# Tuning a nanobody against an Amycolatopsis three-helix bundle

The target was a three-helix bundle dimerization domain-containing protein from Amycolatopsis, or possibly one domain of it.

Target sequence: MTDAHTIGDISSGQLEGRLAALTDRLARSYPAVPPDTVIRLVLNESGRFTYARVRSFVHILVERAARKQLDQRLTRS

Starting nanobody (VHH): QVQLVESGGALVQPGGSLRLSCAASGFTISNKVLRWYRQAPGKEREWVAGMLGSGNPTSYEDSVKGRFTISRDDARNTVYLQMNSLKPEDTAVYYCNVDSDYSYWGQGTQVTVSS

This is the structural model for those sequences.
């Protein structure tokens, strides 16, 4: 295997890092939500996008879905 | 040639323990999101445990919290699920998922908890 045609040569750890950063942002944005709940939400929601064809945007889709659920948690009673 | 292979599933009595393994070949598990799922007959596949990466946060489905532990061994390129205090409701096929620029799934390993 000689060169950069493999996806393994492109920042293969980016999803992990982006989801970790997302978890930190959500914890700061929703301080009333227990941190474990935020971590669980990110791990579970990101699993819904394992079939997404454009992998570089998975974290954006996860953030949108997670914020919707967290907003609903806070605005409901 | 990319492959994830789960192993360690067995028939055990309630209260027993099992350690599931998920060996990766053709890629490394380093810096990838790691998850375990399970699917009981006639039910939807459900998320069980996850790890965002080496040394990163783990989390668990409420029904397994405190009993199951996800871990990794980068030298062996393997994901583990330690399952303690097993209950009949833990009976399922368990699937390993490793996710990054590609998402990889294993074929599953059967765990049966029965007296």
């Amino acid at each position: 295997m000689t060169d950069a045609h493999t996806i393994g040569d492109i920042s293969s750890g980016q999803l992990e890092g982006r989801l970790a950063a997302l978890t930190d942002r959500l914890a700061r944005s929703y301080p009333a939500v227990p941190p474990d709940t935020v971590i669980r939400l990110v791990l579970n929601e990101s699993g819904r996008f394992t079939y997404a064809r454009v992998r570089s945007f998975v974290h954006i889709l996860v953030e949108r879905a997670a914020r919707k659920q967290l907003d609903q948690r806070l605005t409901r009673s | 040639q990319v492959q994830l292979v789960e192993s360690g599933g067995a028939l055990v009595q309630p209260g027993g323990s099992l350690r599931l393994s998920c060996a990766a070949s053709g890629f490394t598990i380093s810096n990838k999101v790691l998850r375990w799922y399970r699917q009981a007959p006639g039910k939807e596949r459900e998320w069980v445990a996850g790890m965002l990466g080496s040394g990163n946060p783990t989390s668990y489905e409420d029904s397994v919290k405190g009993r199951f532990t996800i871990s990794r061994d980068d030298a062996r390129n393997t994901v583990y699920l330690q399952m303690n205090s097993l209950k009949p409701e833990d009976t399922a096929v368990y699937y390993c998922n490793v996710d990054s620029d590609y998402s990889y799934w294993g074929q599953g390993t059967q765990v049966t908890v029965s007296s």

The site was mostly helical. Target L15, L19, I39 and L43 formed a hydrophobic patch bordered by charged E16, D36, R40 and R55, with a loop at T50 and Y51. Numbering is sequential along each chain, not an antibody scheme.

All structures and binding changes here were computed, not measured. "The parent sequence" means the best design at that point.

## 1. S59Y + S100W

In CDR2, S59 hydrogen-bonded to target D36 and touched I39 and R40, while the backbone of CDR3 S100 bonded to target R55. Computed against the parent sequence, the pair was strongly negative for binding. No reliable pose emerged, so crowding by either aromatic ring was only a guess.

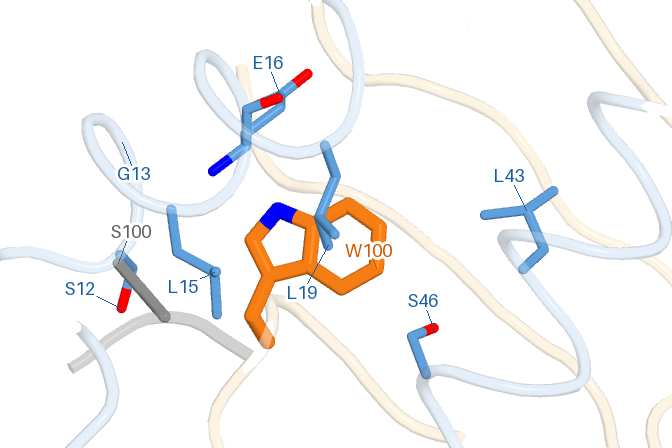
S100W with target residues including L15, E16 and L19, showing the old side chain in gray, the new in orange and the target's residues in blue. The close-ups each come from a single predicted structure, whose polar contacts are dashed; a bond that most other predictions lack is treated as absent in the text.

## 2. L52I + D99S

CDR2 L52 rested on target L19 and L43, and CDR3 D99 touched target L15 and salt-bridged R55. The mutations were a large predicted loss for binding. The variant could not be placed confidently; altered branching, the missing charge or both may have been responsible.

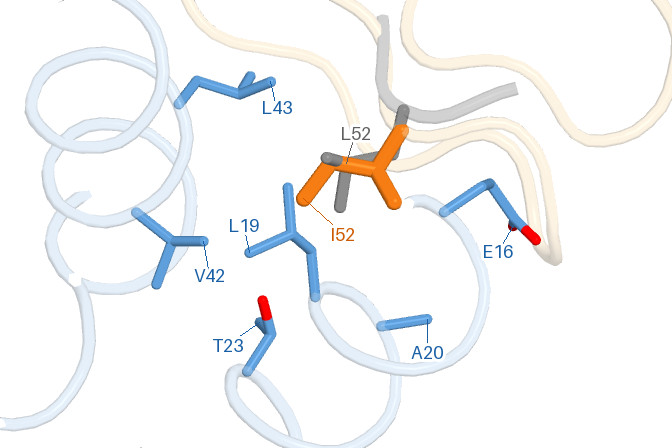
L52I with target L19, T23, V42 and L43.

## 3. Y102R

Y102 in CDR3 had no stable contact with the target. In the Y102R variant, predicted recognition improved, and it became the parent sequence. The arginine had no steady partner either, so the contacts did not explain the gain.

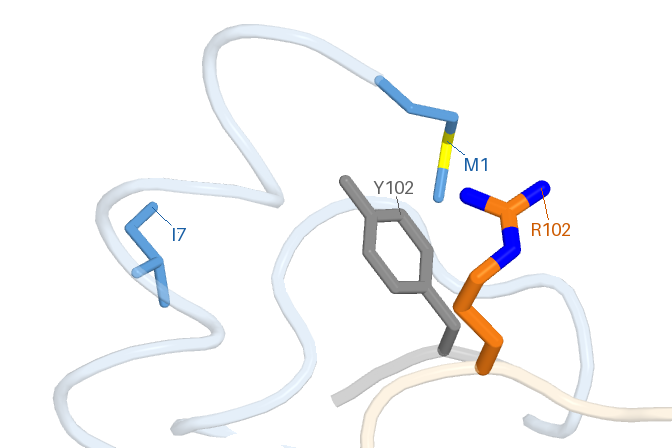
Y102R with target M1 and I7.

## 4. V33L + S103D

CDR1 V33 sat against target L15 and E16, and CDR3 S103 against target T50. The computed effect on binding was negative relative to the parent sequence. Both positions kept their partners and L33 also reached target L19, but binder L52 lost L19 and binder R35 lost target G47. The leucine may have displaced existing packing, although S103D could also have contributed.

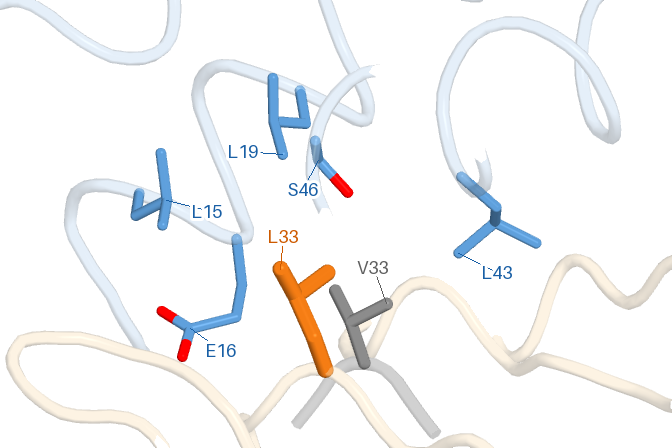
V33L with target L15, E16 and L19.

## 5. N56T + P57L

In CDR2, P57 touched target I39, while N56, initially bonded to target E16, had no consistent contact in this parent sequence. The pair was a predicted gain for binding and was carried forward. T56 stayed unengaged, but L57 spanned target A20, T23 and I39. Wider hydrophobic coverage was the likely reason, though neither mutation was tested alone.

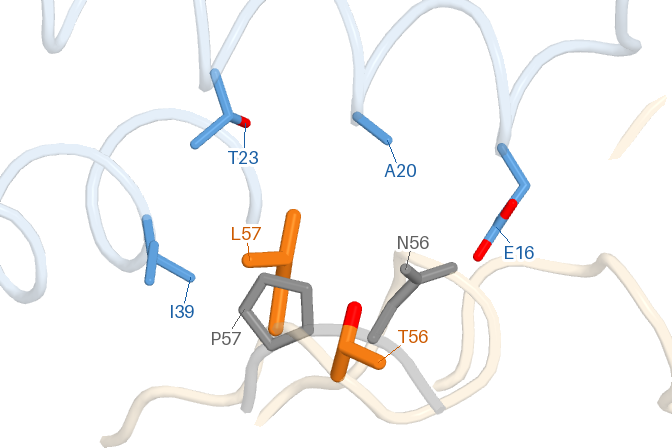
N56T + P57L with target E16, A20, T23 and I39.

## 6. M51F + S59H

CDR2 M51 only grazed target L43. Binder S59 hydrogen-bonded to the side chain and backbone of target D36 and touched I39 and R40. In this variant, modelled recognition was much poorer than in the parent sequence.

F51 remained marginal, and H59 kept the D36 bonds but lost target I39. Binder L57 also lost target T23, although framework W105 gained target Y51. Extra bulk may have unseated CDR2 even with those hydrogen bonds intact.

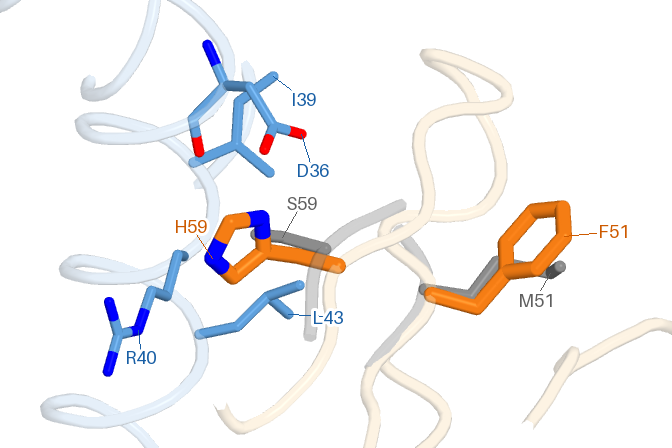
M51F + S59H with target D36, I39, R40 and L43.

## 7. L52F + N97S

Binder L52 lay against target E16, L19 and L43, while CDR3 N97 brushed target T50. Compared with the parent sequence, the prediction was sharply negative for binding. There was no trustworthy pose to inspect. Together with trial 2, this suggested that leucine's shape suited position 52, though both trials included another mutation.

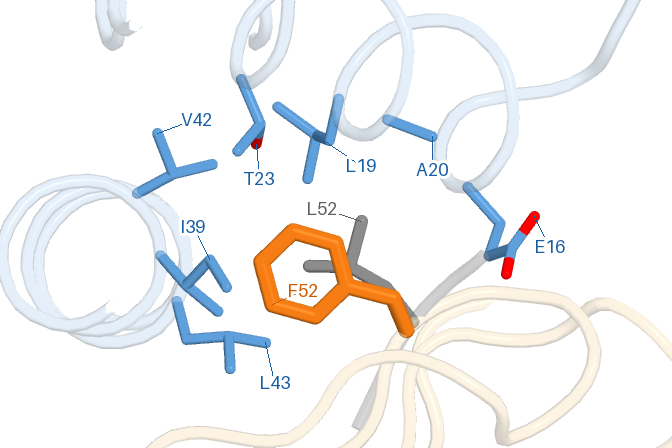
L52F overlaid on the earlier design's pose, with target E16, L19, T23 and L43.

## 8. G53P

The backbone of CDR2 G53 hydrogen-bonded to target E16. G53P was a heavy predicted loss for binding, leaving no dependable pose. Proline lacks an amide hydrogen and restricts the backbone, so it may have prevented that bond or a loop shape that glycine allowed.

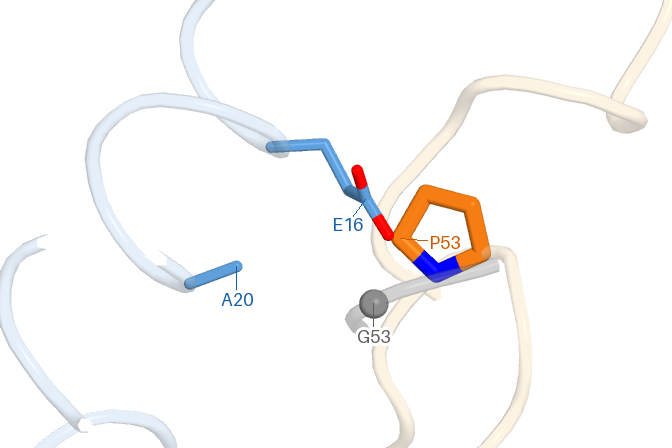
G53P overlaid on the earlier design's pose, with target E16 and A20.

## 9. N31W + S59D

CDR1 N31 hardly reached target E16, whereas binder S59 engaged target D36, I39 and R40. Predicted recognition in this variant fell far below that of the parent sequence. W31 stayed peripheral. D59 formed a salt bridge with target R40 but lost D36 and I39, plausibly because the two aspartates repelled each other.

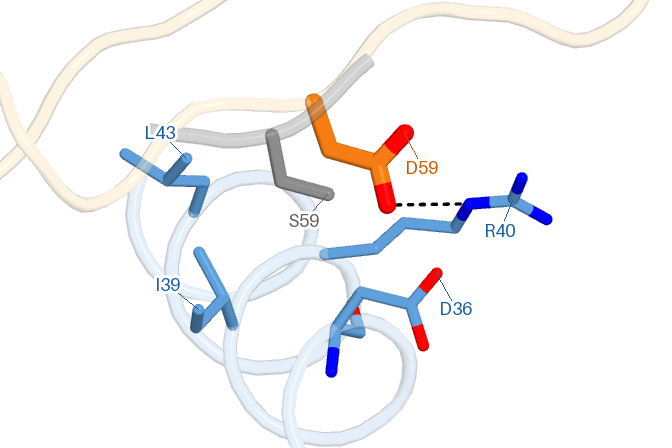
S59D with target D36, I39, R40 and L43.

## 10. N31G + V33R

Binder N31 skimmed target E16, and binder V33 contacted target L15 and E16. Computed against the parent sequence, the pair was positive for binding, and both mutations were kept.

G31 remained marginal. R33 salt-bridged target E16, lay along L19 and L43, and hydrogen-bonded to the side chain and backbone of S46. Arginine probably suited this mixed surface because its long stem can cover hydrophobic residues while its charged tip finds polar ones, though a contribution from G31 could not be excluded.

The pose also shifted. Binder L52, S54 and S59 gained packing against target T23, E16 and D36, respectively. Binder R35 lost its packing with target S46 and G47, and framework W47 left target L43.

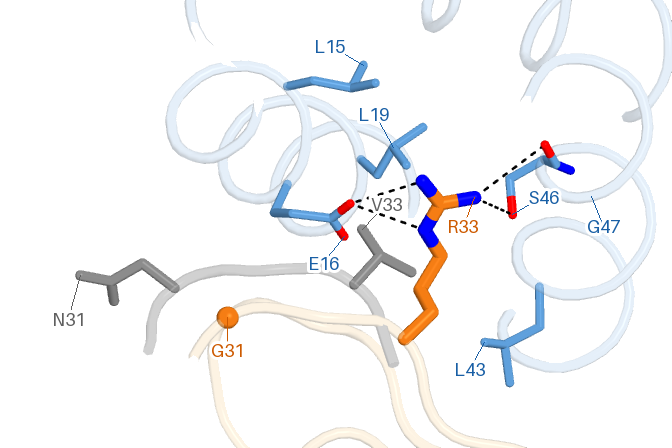
N31G + V33R with target E16, L19, L43 and S46.

## 11. R33K + L57T

Binder R33 linked target E16, L19, L43 and S46, and binder L57 covered target T23 and I39. The combination was a major loss for predicted binding, and its placement was uncertain. Lysine keeps the charge but lacks arginine's broad hydrogen-bonding group, and threonine offers less hydrophobic reach than leucine. Either could have mattered.

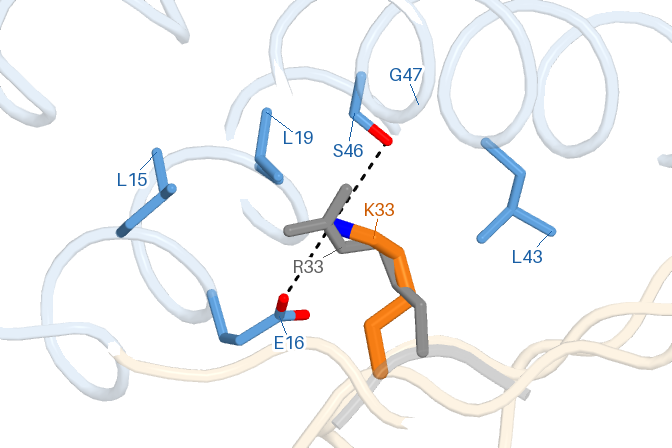
R33K with target E16, L19, L43 and S46.

## 12. S54R + S59T

CDR2 S54 leaned on target E16, and S59 met target D36, I39 and R40. In this variant, computed recognition was poorer than in the parent sequence.

T59 preserved the serine's contacts, but R54 had no lasting partner. Binder L52 traded target T23 for L19, A20 and V42, and binder D101 lost its salt bridge to target R55. The lost contacts may have outweighed the new packing, but neither mutation could be singled out.

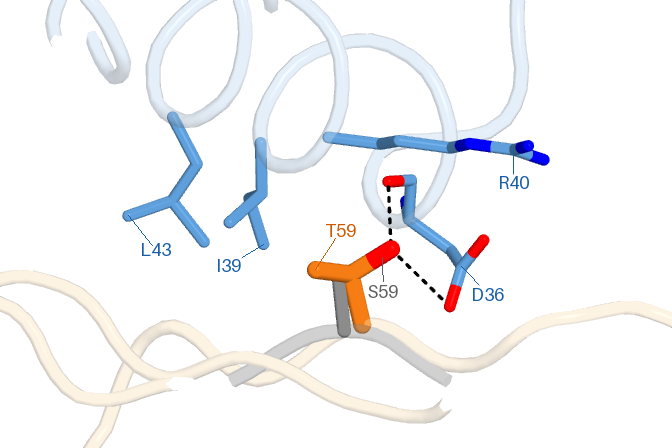
S59T with target D36, I39, R40 and L43.

## 13. G50A + S59L

CDR2 G50 lay just within reach of target L43, while S59 bonded to target D36 beside I39 and R40. Against the parent sequence, the modelled result was strongly negative for binding. No convincing complex formed in the prediction. Leucine lacks serine's hydrogen-bonding hydroxyl, and alanine may have been short of room.

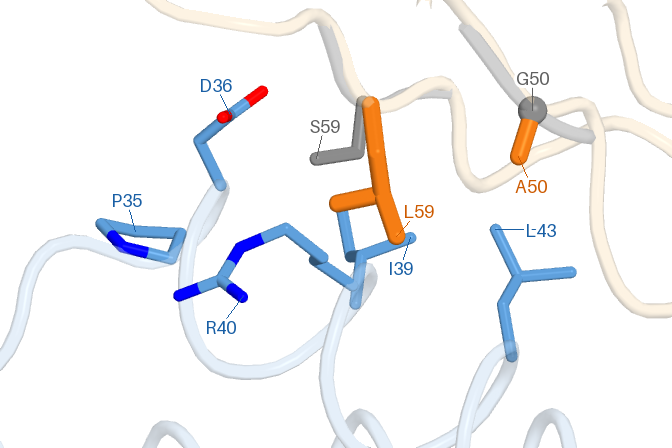
G50A + S59L overlaid on the earlier design's pose, with target D36, I39, R40 and L43.

## 14. G50I + L57T

Binder G50 grazed target L43, and binder L57 rested on target T23 and I39. These mutations were a large predicted loss for binding, with the pose unresolved. Crowding at 50 or reduced coverage at 57 would fit this result and the earlier ones.

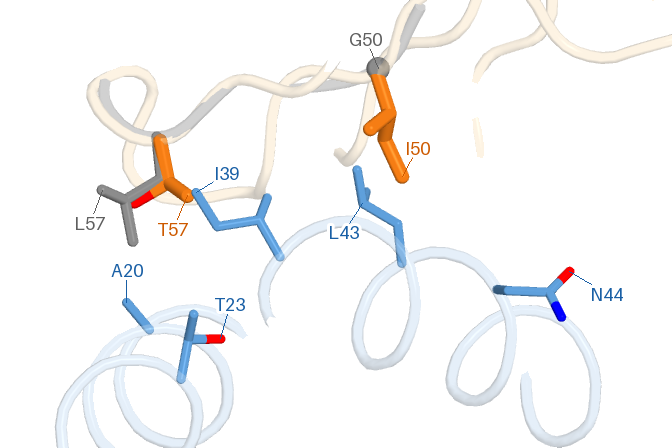
G50I + L57T overlaid on the earlier design's pose, with target T23, I39 and L43.

## 15. R33H + S59R

Binder R33 made polar contacts with target E16 and S46, as binder S59 did with target D36. Predicted recognition in the variant was far poorer than in the parent sequence. No contacts could be assigned confidently, but histidine may have been too short and too weakly charged, or arginine too bulky.

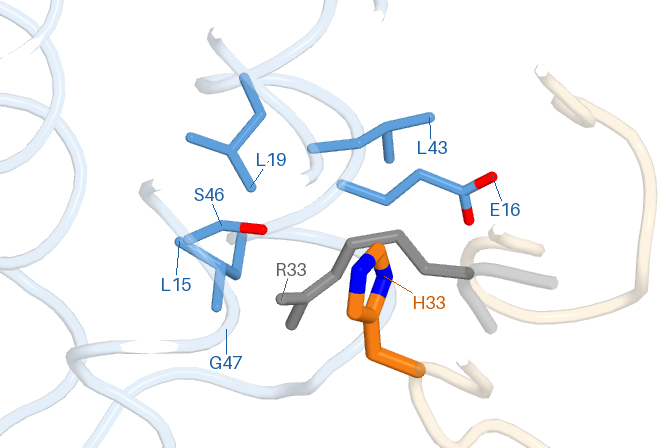
R33H with target E16, L19, L43 and S46.

## 16. G53D + S103Y

Binder G53 now only brushed target E16, and the backbone of binder S103 hydrogen-bonded to target Y51. Computed against the parent sequence, the pair was strongly negative for binding and gave no reliable pose. As in trial 8, replacing glycine may have strained CDR2. Repulsion from target E16 and the tyrosine's bulk were other possibilities.

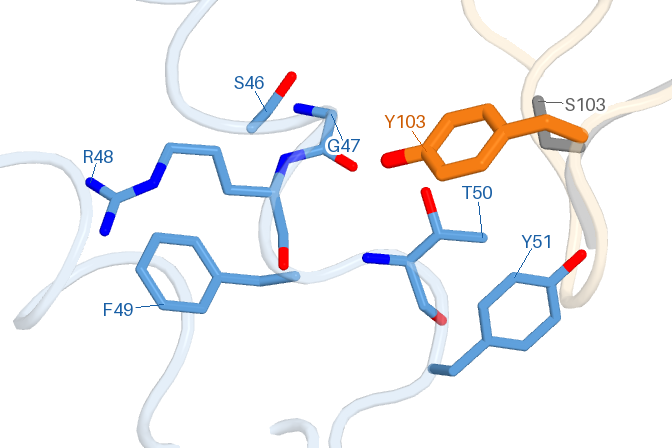
S103Y overlaid on the earlier design's pose, with target F49, T50 and Y51.

## The final design and what the target wants

The best design carried N31G + V33R + N56T + P57L + Y102R and was predicted to be a far better binder than the start.

Final sequence: QVQLVESGGALVQPGGSLRLSCAASGFTISGKRLRWYRQAPGKEREWVAGMLGSGTLTSYEDSVKGRFTISRDDARNTVYLQMNSLKPEDTAVYYCNVDSDRSYWGQGTQVTVSS

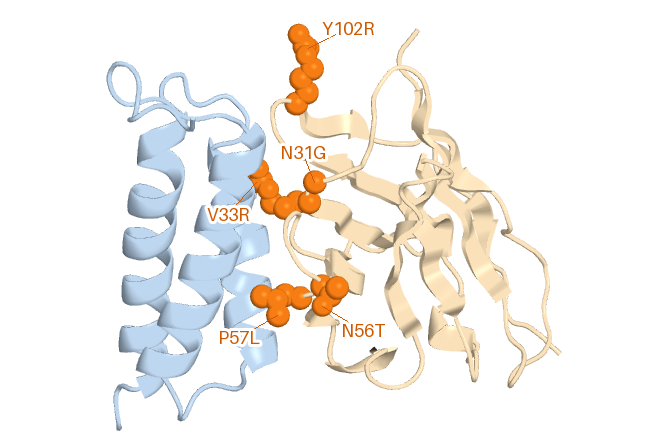
The final complex, with the target pale blue, the binder pale orange and side chains that differ from the start as orange spheres.

The predictions favored hydrophobic coverage of the helices with polar contacts around it. Arginine at binder position 33 supplied both, covering target L19 and L43 while bonding to E16 and S46. Leucines at 52 and 57 together covered target T23, I39 and L43. A small hydroxyl side chain at 59, preferably serine, bonded to target D36, as did the framework's K65 and Y60 backbone.

Binder R35 bonded to the backbone of target L43, and binder W47 lay against target R40. In the final CDR3, D99 engaged target T50, R102 and S103 met target Y51, and D101 paired with target R55.

The predictions disfavored proline at 53, the only loss traced to a single mutation. From paired mutations, and so less certainly, they also argued against bulk or negative charge at 59, lysine or histidine in place of R33, threonine at 57, and replacing L52 or the glycines at 50 and 53.